Side-chain swaps in a minibinder against a Mesorhizobium oxidoreductase

The target is an SDR family oxidoreductase from an unclassified Mesorhizobium, possibly a single domain of it. Its site consists of a β-strand, the largely hydrophobic faces of the flanking helices, and nearby loops.

Target sequence: MTPSKKVVIVTGATSRIGEAIVQAFAATGASLVLVGRDRERGQRALESVQKLDCPAELMLGDVADSAFADQVINSTIERFGKVGVLVNSAGIIRRGSAVDTTDDDWRQTFDANVSCVFYFSRAAVKVTLPL

Starting 93-residue binder: DLDVELNAFVLPLAGGRKLAVAVALPAPPSDPEASEARARRLIREMVDFALDDRLRPPANVGVIVQTAADGRRLIATLRLDAEGRLRVTEREN

Predicted complex (target, then binder):
């Protein structure tokens, strides 16, 4: 099989779901940018994909910080020349009935599950726009 | 347990390039003994989607849905407008 030429950013790469996604893309020969908060799990994930000869980078930070999202996208372009796939797996589950969901619960759900997708997608679209 | 709700869409990038976007949210297991196998299958399908160079990005609308114990909830709609700006619309409660 010809290795994939795709460059894949995975947020939440240190979560159980994120690790499974990272391994699935590594098996295709993609270049990977692993994004998460946990240094030890992140380093372990990085080493595991490097053993597969996948080009990879680990970036630690808060995916709900738009400046960090910009930094990750810019680093990805600088190192790999492009970005083709974004996987967000940093999301969380919240549980509650409609009458019990507070405005704060809604904001936390939105921030955890949506804002990082928005920030990273916006940054990726921006870096490819003409001036 | 490893179970997942996947949302996937494509955004156009300049120069005819594409960004495949997937959103993986943890989900309550639908069947505890089968949940890991289901999640692995969905992840493989998402990988195949993301690597398919033939995908076309029309007016791209991404929908993020979260599965909770009492049903599925629309979390957000993401759209790329005619000016190339990414727009997000929050859910309705």
């Amino acid at each position: 099989m010809t290795p994939s030429k795709k460059v894949v950013i995975v947020t939440g790469a240190t979560s159980r779901i994120g690790e499974a996604i990272v391994q699935a893309f590594a098996a295709t020969g993609a270049s990977l940018v692993l994004v998460g908060r946990d240094r030890e799990r992140g380093q372990r994930a990085l080493e595991s994909v490097q053993k597969l000869d996948c080009p990879a980078e680990l970036m630690l930070g808060d995916v709900a910080d738009s400046a960090f999202a910009d930094q990750v996208i810019n680093s990805t372009i600088e190192r790999f020349g492009k970005v083709g796939v974004l996987v967000n797996s940093a999301g969380i589950i919240r549980r509650g009935s409609a009458v019990d969901t507070t405005d704060d619960d809604w904001r936390q759900t939105f921030d955890a599950n949506v804002s990082c997708v928005f920030y990273f997608s916006r940054a990726a679209v921006k870096v490819t726009l003409p001036l | 347990d490893l179970d997942v709700e996947l949302n996937a869409f494509v955004l156009p990038l300049a120069g005819g390039r594409k960004l495949a976007v997937a959103v993986a949210l943890p989900a309550p297991p639908s069947d505890p003994e089968a949940s890991e196998a289901r999640a692995r299958r969905l992840i493989r399908e998402m990988v195949d989607f993301a690597l398919d160079d033939r995908l076309r990005p029309p007016a791209n609308v991404g929908v993020i849905v979260q599965t909770a114990a009492d049903g599925r909830r629309l979390i957000a709609t993401l759209r790329l407008d005619a000016e190339g700006r990414l727009r997000v619309t929050e859910r309705e409660n």

All structures and binding effects here are computed, and none has been measured. At the start, binder strand 2 pairs with the backbone of target Gly84, Leu86 and Asn88. Binder helix 1 covers target Ile21 and Phe25, while the binder's sheet meets target Val114, Val117 and Phe118. Each design is made from the baseline, the best design so far.

1. Binder Asp70 to Glu lengthens a loop residue that has no stable target contact. The result is a poorer predicted binder, and the baseline stands. Glu70 makes no lasting contact either. Elsewhere, binder Leu25 trades target Asn113 for Gly91 and a salt bridge forms, but the contacts do not explain the decline.

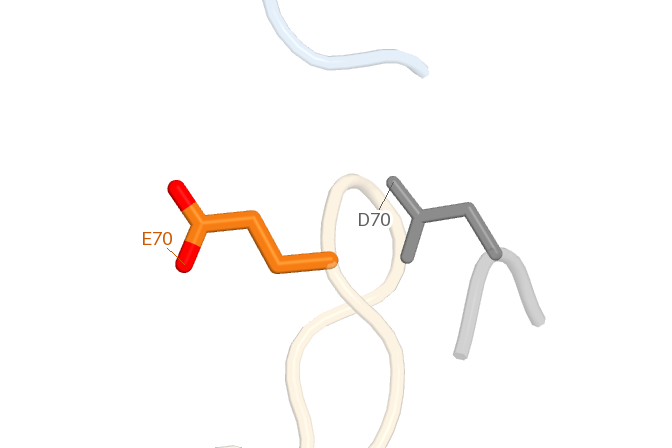
Binder Asp70 to Glu, with the old side chain gray and the new one orange; target residues, otherwise blue, are too distant to draw. The close-ups each come from a single predicted structure, whose polar contacts are dashed; only those that persist from model to model count as bonds in the text.

2. Binder Pro28 to Trp replaces another loop residue with no regular partner on the target. The modelled interface improves, and Trp28 enters the baseline. It lies against target Arg95, suggesting that the broad indole reaches surface that proline cannot.

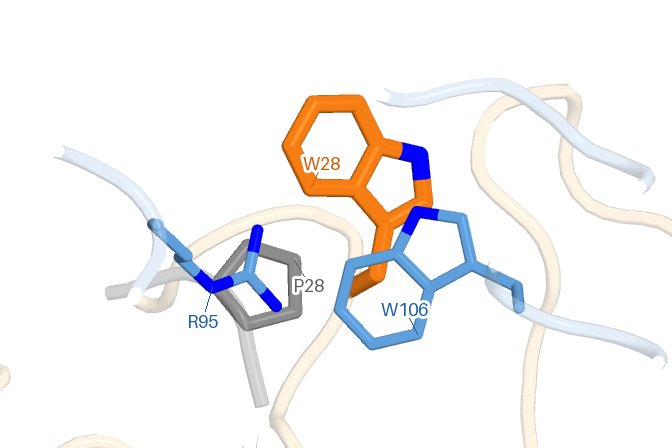
Binder Pro28 to Trp, with target Arg95 and Trp106.

3. Binder Val23 to Thr alters a strand 2 residue resting on target Val117. The modelled interface deteriorates sharply, so valine stays. Thr23 contacts target Asn88 instead. The two side chains are similar in shape, so the likely cost is placing a hydroxyl against a hydrophobic patch.

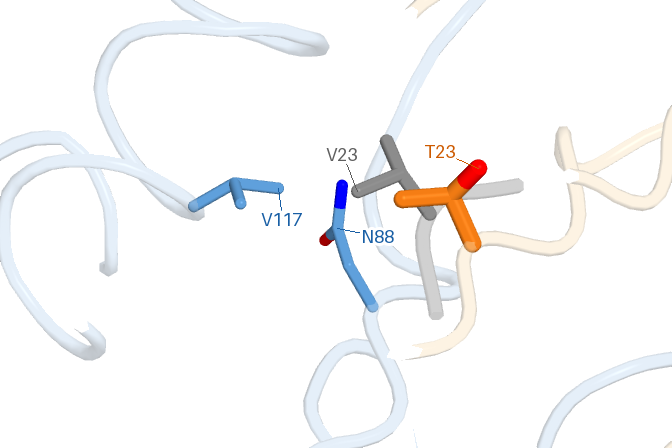
Binder Val23 to Thr, with target Asn88 and Val117.

4. Binder Glu90 to Phe, on strand 5, removes a negative charge lying near another on target Asp111. This is a much poorer predicted binder and is dropped. The design has no reliable modelled placement, so contacts cannot supply a reason. Relieving an apparent repulsion does not guarantee a gain.

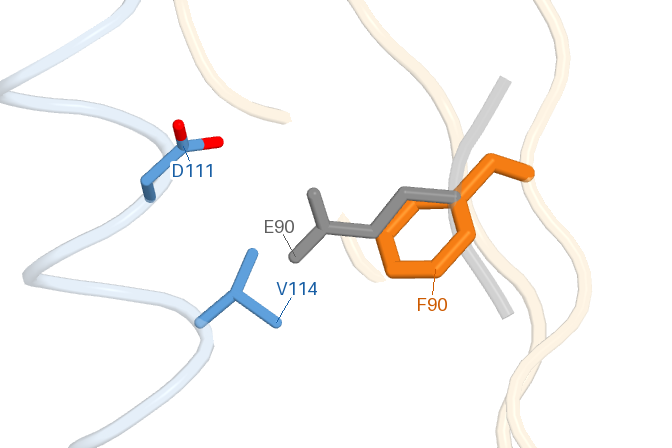
Binder Glu90 to Phe, overlaid on the baseline pose, with target Asp111 and Val114.

5. Binder Ala22 to Leu enlarges a strand 2 residue that touches target Val87 and forms backbone hydrogen bonds with Leu86 and Asn88. The modelled interface deteriorates greatly, and alanine remains. Leu22 keeps those contacts, but binder Met46 loses target Val87 and binder Leu51 loses target Phe25. The extra bulk probably crowds helix 1.

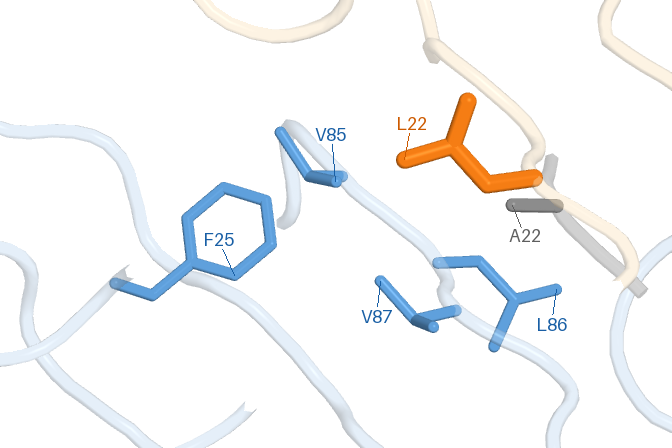
Binder Ala22 to Leu, with target Phe25, Val85, Leu86 and Val87.

6. Binder Val21 to Phe and Ala24 to Glu come together on strand 2. Val21 touches target Leu86, while Ala24 meets target Ser89 and pairs with the Asn88 backbone. The pair yields a poorer predicted binder and is set aside. Neither new residue holds a contact, and the binder shifts. Larger side chains may disturb the strand pairing, though neither swap is isolated.

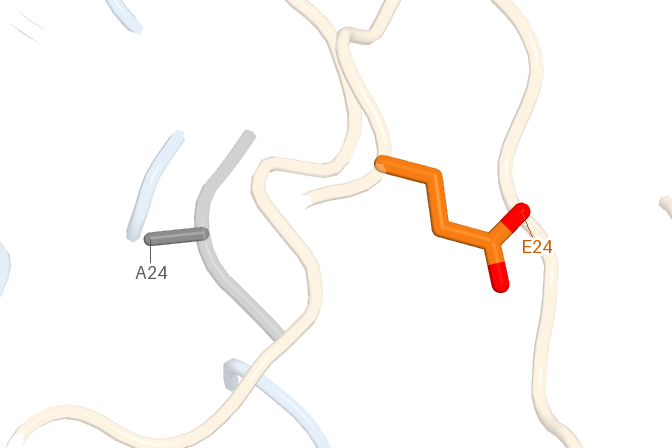
Binder Ala24 to Glu, with no target residue near enough to draw.

7. Binder Ala50 to Lys accompanies Ile75 to Met. Ala50, in helix 1, sits against target Phe25 and Val85, while Ile75, in strand 4, grazes target Phe110. The modelled interface deteriorates markedly, and neither swap is kept. Met75 still grazes its neighbour, but Lys50 has no stable contact and binder Leu51 loses its packing. A long, charged side chain in a hydrophobic spot is the likelier cause, although the effects cannot be separated.

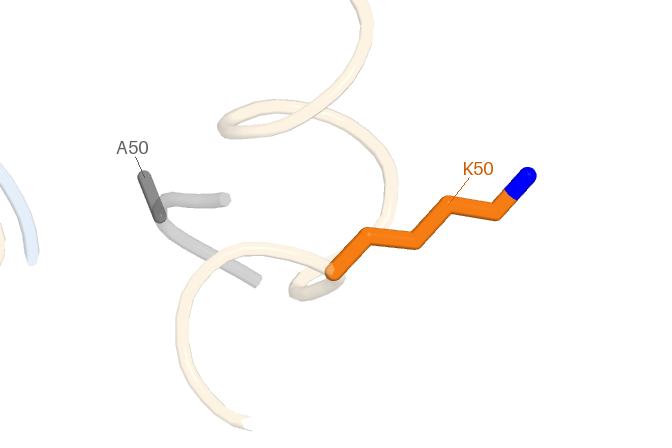
Binder Ala50 to Lys, with no target residue within drawing range.

8. Binder Leu2 to His changes a loop residue that only brushes target Arg16 in this baseline. A much poorer predicted binder results, leaving the baseline unchanged. His2 finds no steady partner, perhaps because its polar ring is ill suited to nonpolar packing here.

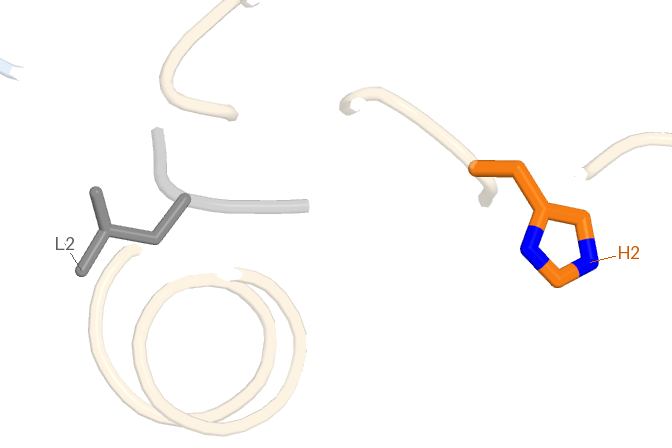
Binder Leu2 to His, with no target residue close enough to show.

9. Binder Leu13 to Ile is combined with Asp70 to Gly. Leu13, on strand 1, contacts target Val125 and Thr128, while loop residue Asp70 has no stable contact. The modelled interface deteriorates steeply, and both swaps are discarded. Ile13 meets target Thr128 and Leu129, Gly70 stays unengaged, and the pose moves. Altered branching or a looser loop could be responsible.

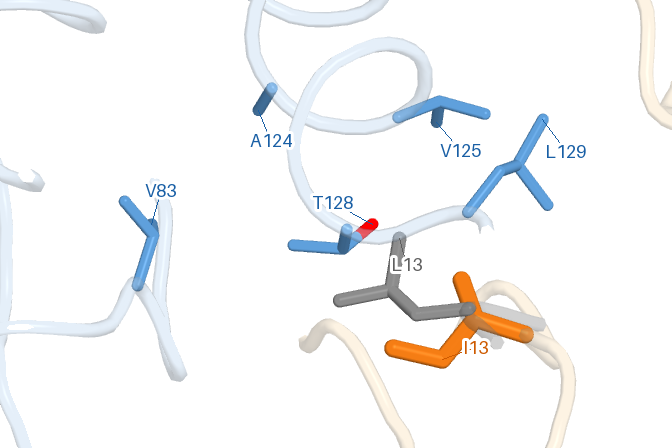
Binder Leu13 to Ile, with target Val83, Ala124, Val125, Thr128 and Leu129.

10. Binder Ala24 to Gln replaces the strand 2 residue that touches target Ser89 and pairs with Asn88. It gives a far poorer predicted binder, so Ala24 is retained. Gln24 keeps the backbone bond but leaves target Ser89 for Ile17 and Ile21. A long polar group probably fits badly there, consistent with the glutamate in design 6.

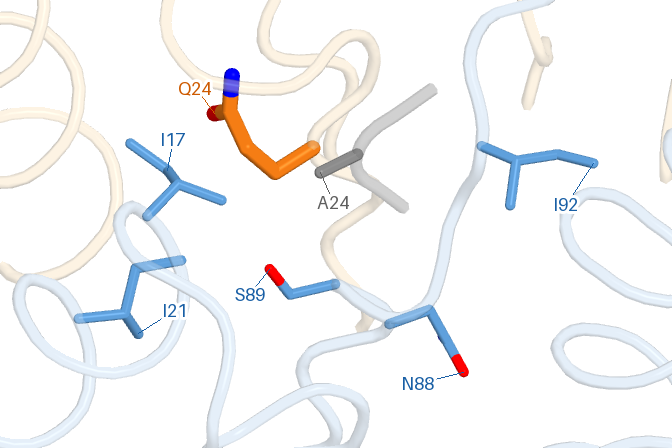
Binder Ala24 to Gln, with target Ile17, Ile21, Asn88, Ser89 and Ile92.

11. Binder Ala20 to His comes with Val88 to Arg. Ala20, on strand 2, pairs with the backbone of target Gly84 and Leu86, while Val88, on strand 5, rests on target Phe118. The design is a better predicted binder, and both swaps join the baseline. His20 preserves the pairing, while Arg88 keeps target Phe118 and adds a hydrogen bond to Ser115. Binder Trp28 also gains target Thr101 and Thr109. The new bond plausibly helps, but neither swap can take sole credit.

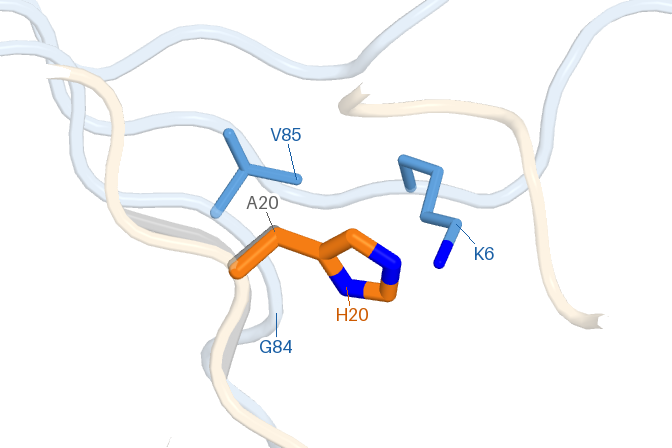
Binder Ala20 to His, with target Lys6, Gly84 and Val85.

12. Binder Arg88 to Lys conserves the charge of the residue contacting target Ser115 and Phe118. The modelled interface deteriorates substantially, and arginine stays. Lys88 retains the packing but not the hydrogen bond, suggesting that the reach and geometry of the guanidinium matter beyond its charge.

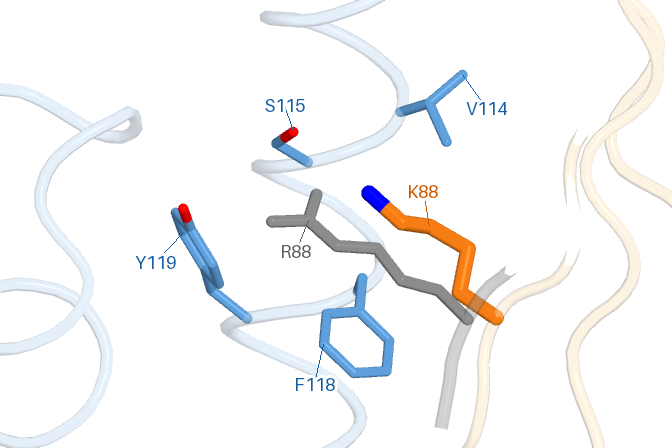
Binder Arg88 to Lys, with target Val114, Ser115, Phe118 and Tyr119.

13. Binder Leu2 to Phe changes the loop residue now lying against target Arg16 and Ile17. The modelled interface improves, and Phe2 is carried forward. Its partners are the same, but a larger nonpolar ring may cover them more fully, without the polarity that histidine brings.

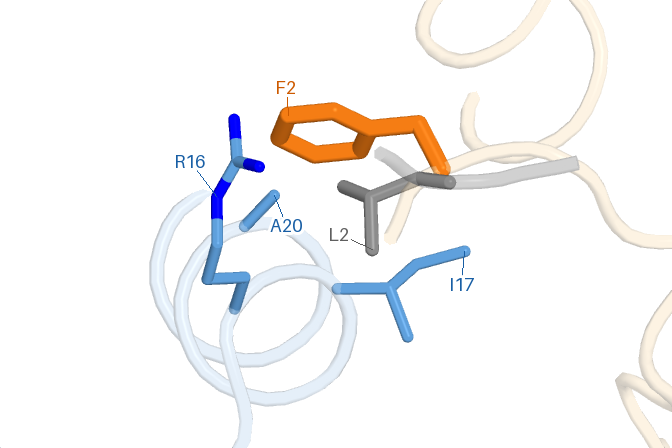
Binder Leu2 to Phe, with target Arg16, Ile17 and Ala20.

14. Binder His20 to Val alters the strand 2 residue that pairs with target Gly84 and Leu86 and touches Val85. This makes a much poorer predicted binder, so histidine remains. Val20 keeps those contacts, yet the binder shifts and its Ala14 loses target Thr128. Local contacts offer no explanation, though β-branching, absent from alanine and histidine, might be awkward here.

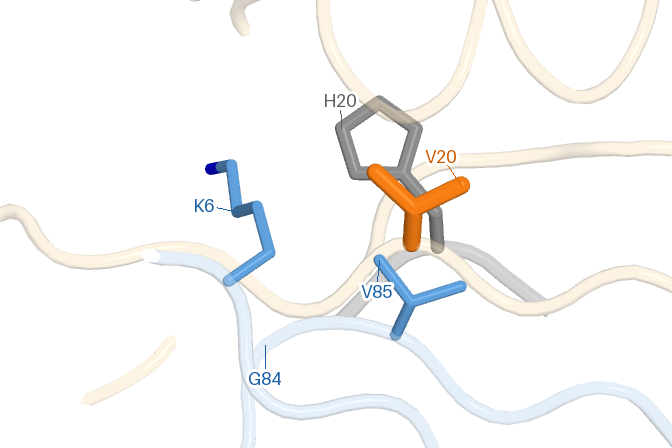
Binder His20 to Val, with target Lys6, Gly84 and Val85.

15. Binder Leu74 to Ala shortens a strand 4 residue nestled against target Trp106, Arg107 and Phe110. The modelled interface deteriorates severely, and leucine is kept. Ala74 holds none of these contacts, and binder Trp28 changes partners. Leucine's length appears necessary to reach this aromatic patch.

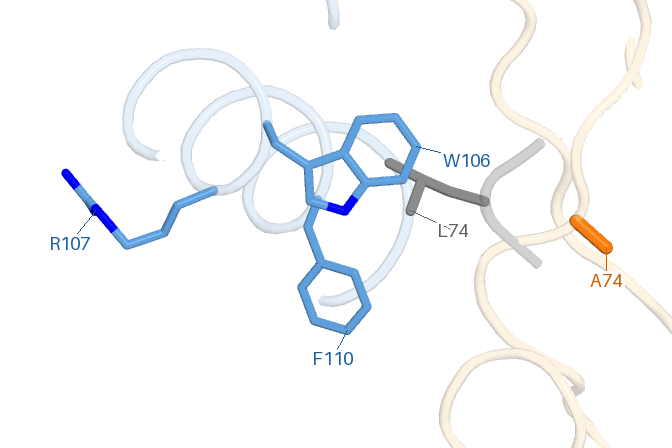
Binder Leu74 to Ala, with target Trp106, Arg107 and Phe110.

16. Binder Val21 to Ala trims a strand 2 residue in light contact with target Leu86, Val117 and Ser121. The outcome is a far poorer predicted binder, and the baseline holds. Ala21 skims only target Leu86, while binder Leu19 and Trp28 lose contacts. Valine probably fills space that supports its neighbours, and design 6 hints that phenylalanine may be too large.

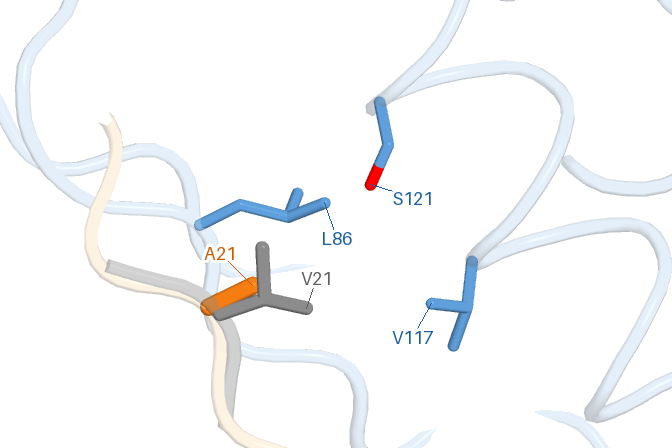
Binder Val21 to Ala, with target Leu86, Val117 and Ser121.

Design 13 is the best overall. It carries Leu2 to Phe, Ala20 to His, Pro28 to Trp and Val88 to Arg, and is a far better predicted binder than the start, with a confidently modelled interface.

Final sequence: DFDVELNAFVLPLAGGRKLHVAVALPAWPSDPEASEARARRLIREMVDFALDDRLRPPANVGVIVQTAADGRRLIATLRLDAEGRLRRTEREN

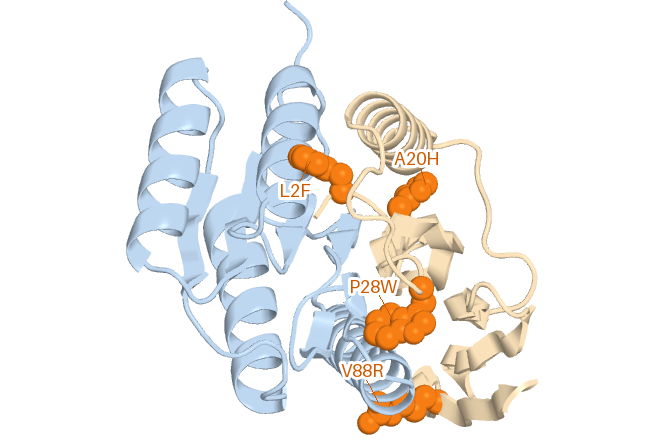
The final complex, with the target pale blue, the binder pale orange and the side chains changed from the start as orange spheres.

Against this target, the predictions favor a binder strand paired with the backbone from target Gly84 to Ala90. Along that strand they favor small alanines at binder positions 22 and 24, nonpolar valines at 21 and 23, and histidine over valine at 20. Hydrophobic packing flanks the pairing, with binder Met46, Val47 and Ala50 on target Phe25, binder Leu13 on target Val125, and binder Leu74 on target Trp106 and Phe110.

Toward the edges, the predictions favor large aromatics at binder positions 2 and 28, and an arginine at 88 that reaches target Ser115. They disfavor added bulk or polarity at binder positions 22 to 24, trimming Val21 or Leu74, phenylalanine in place of Glu90, and probably a long charged residue at position 50.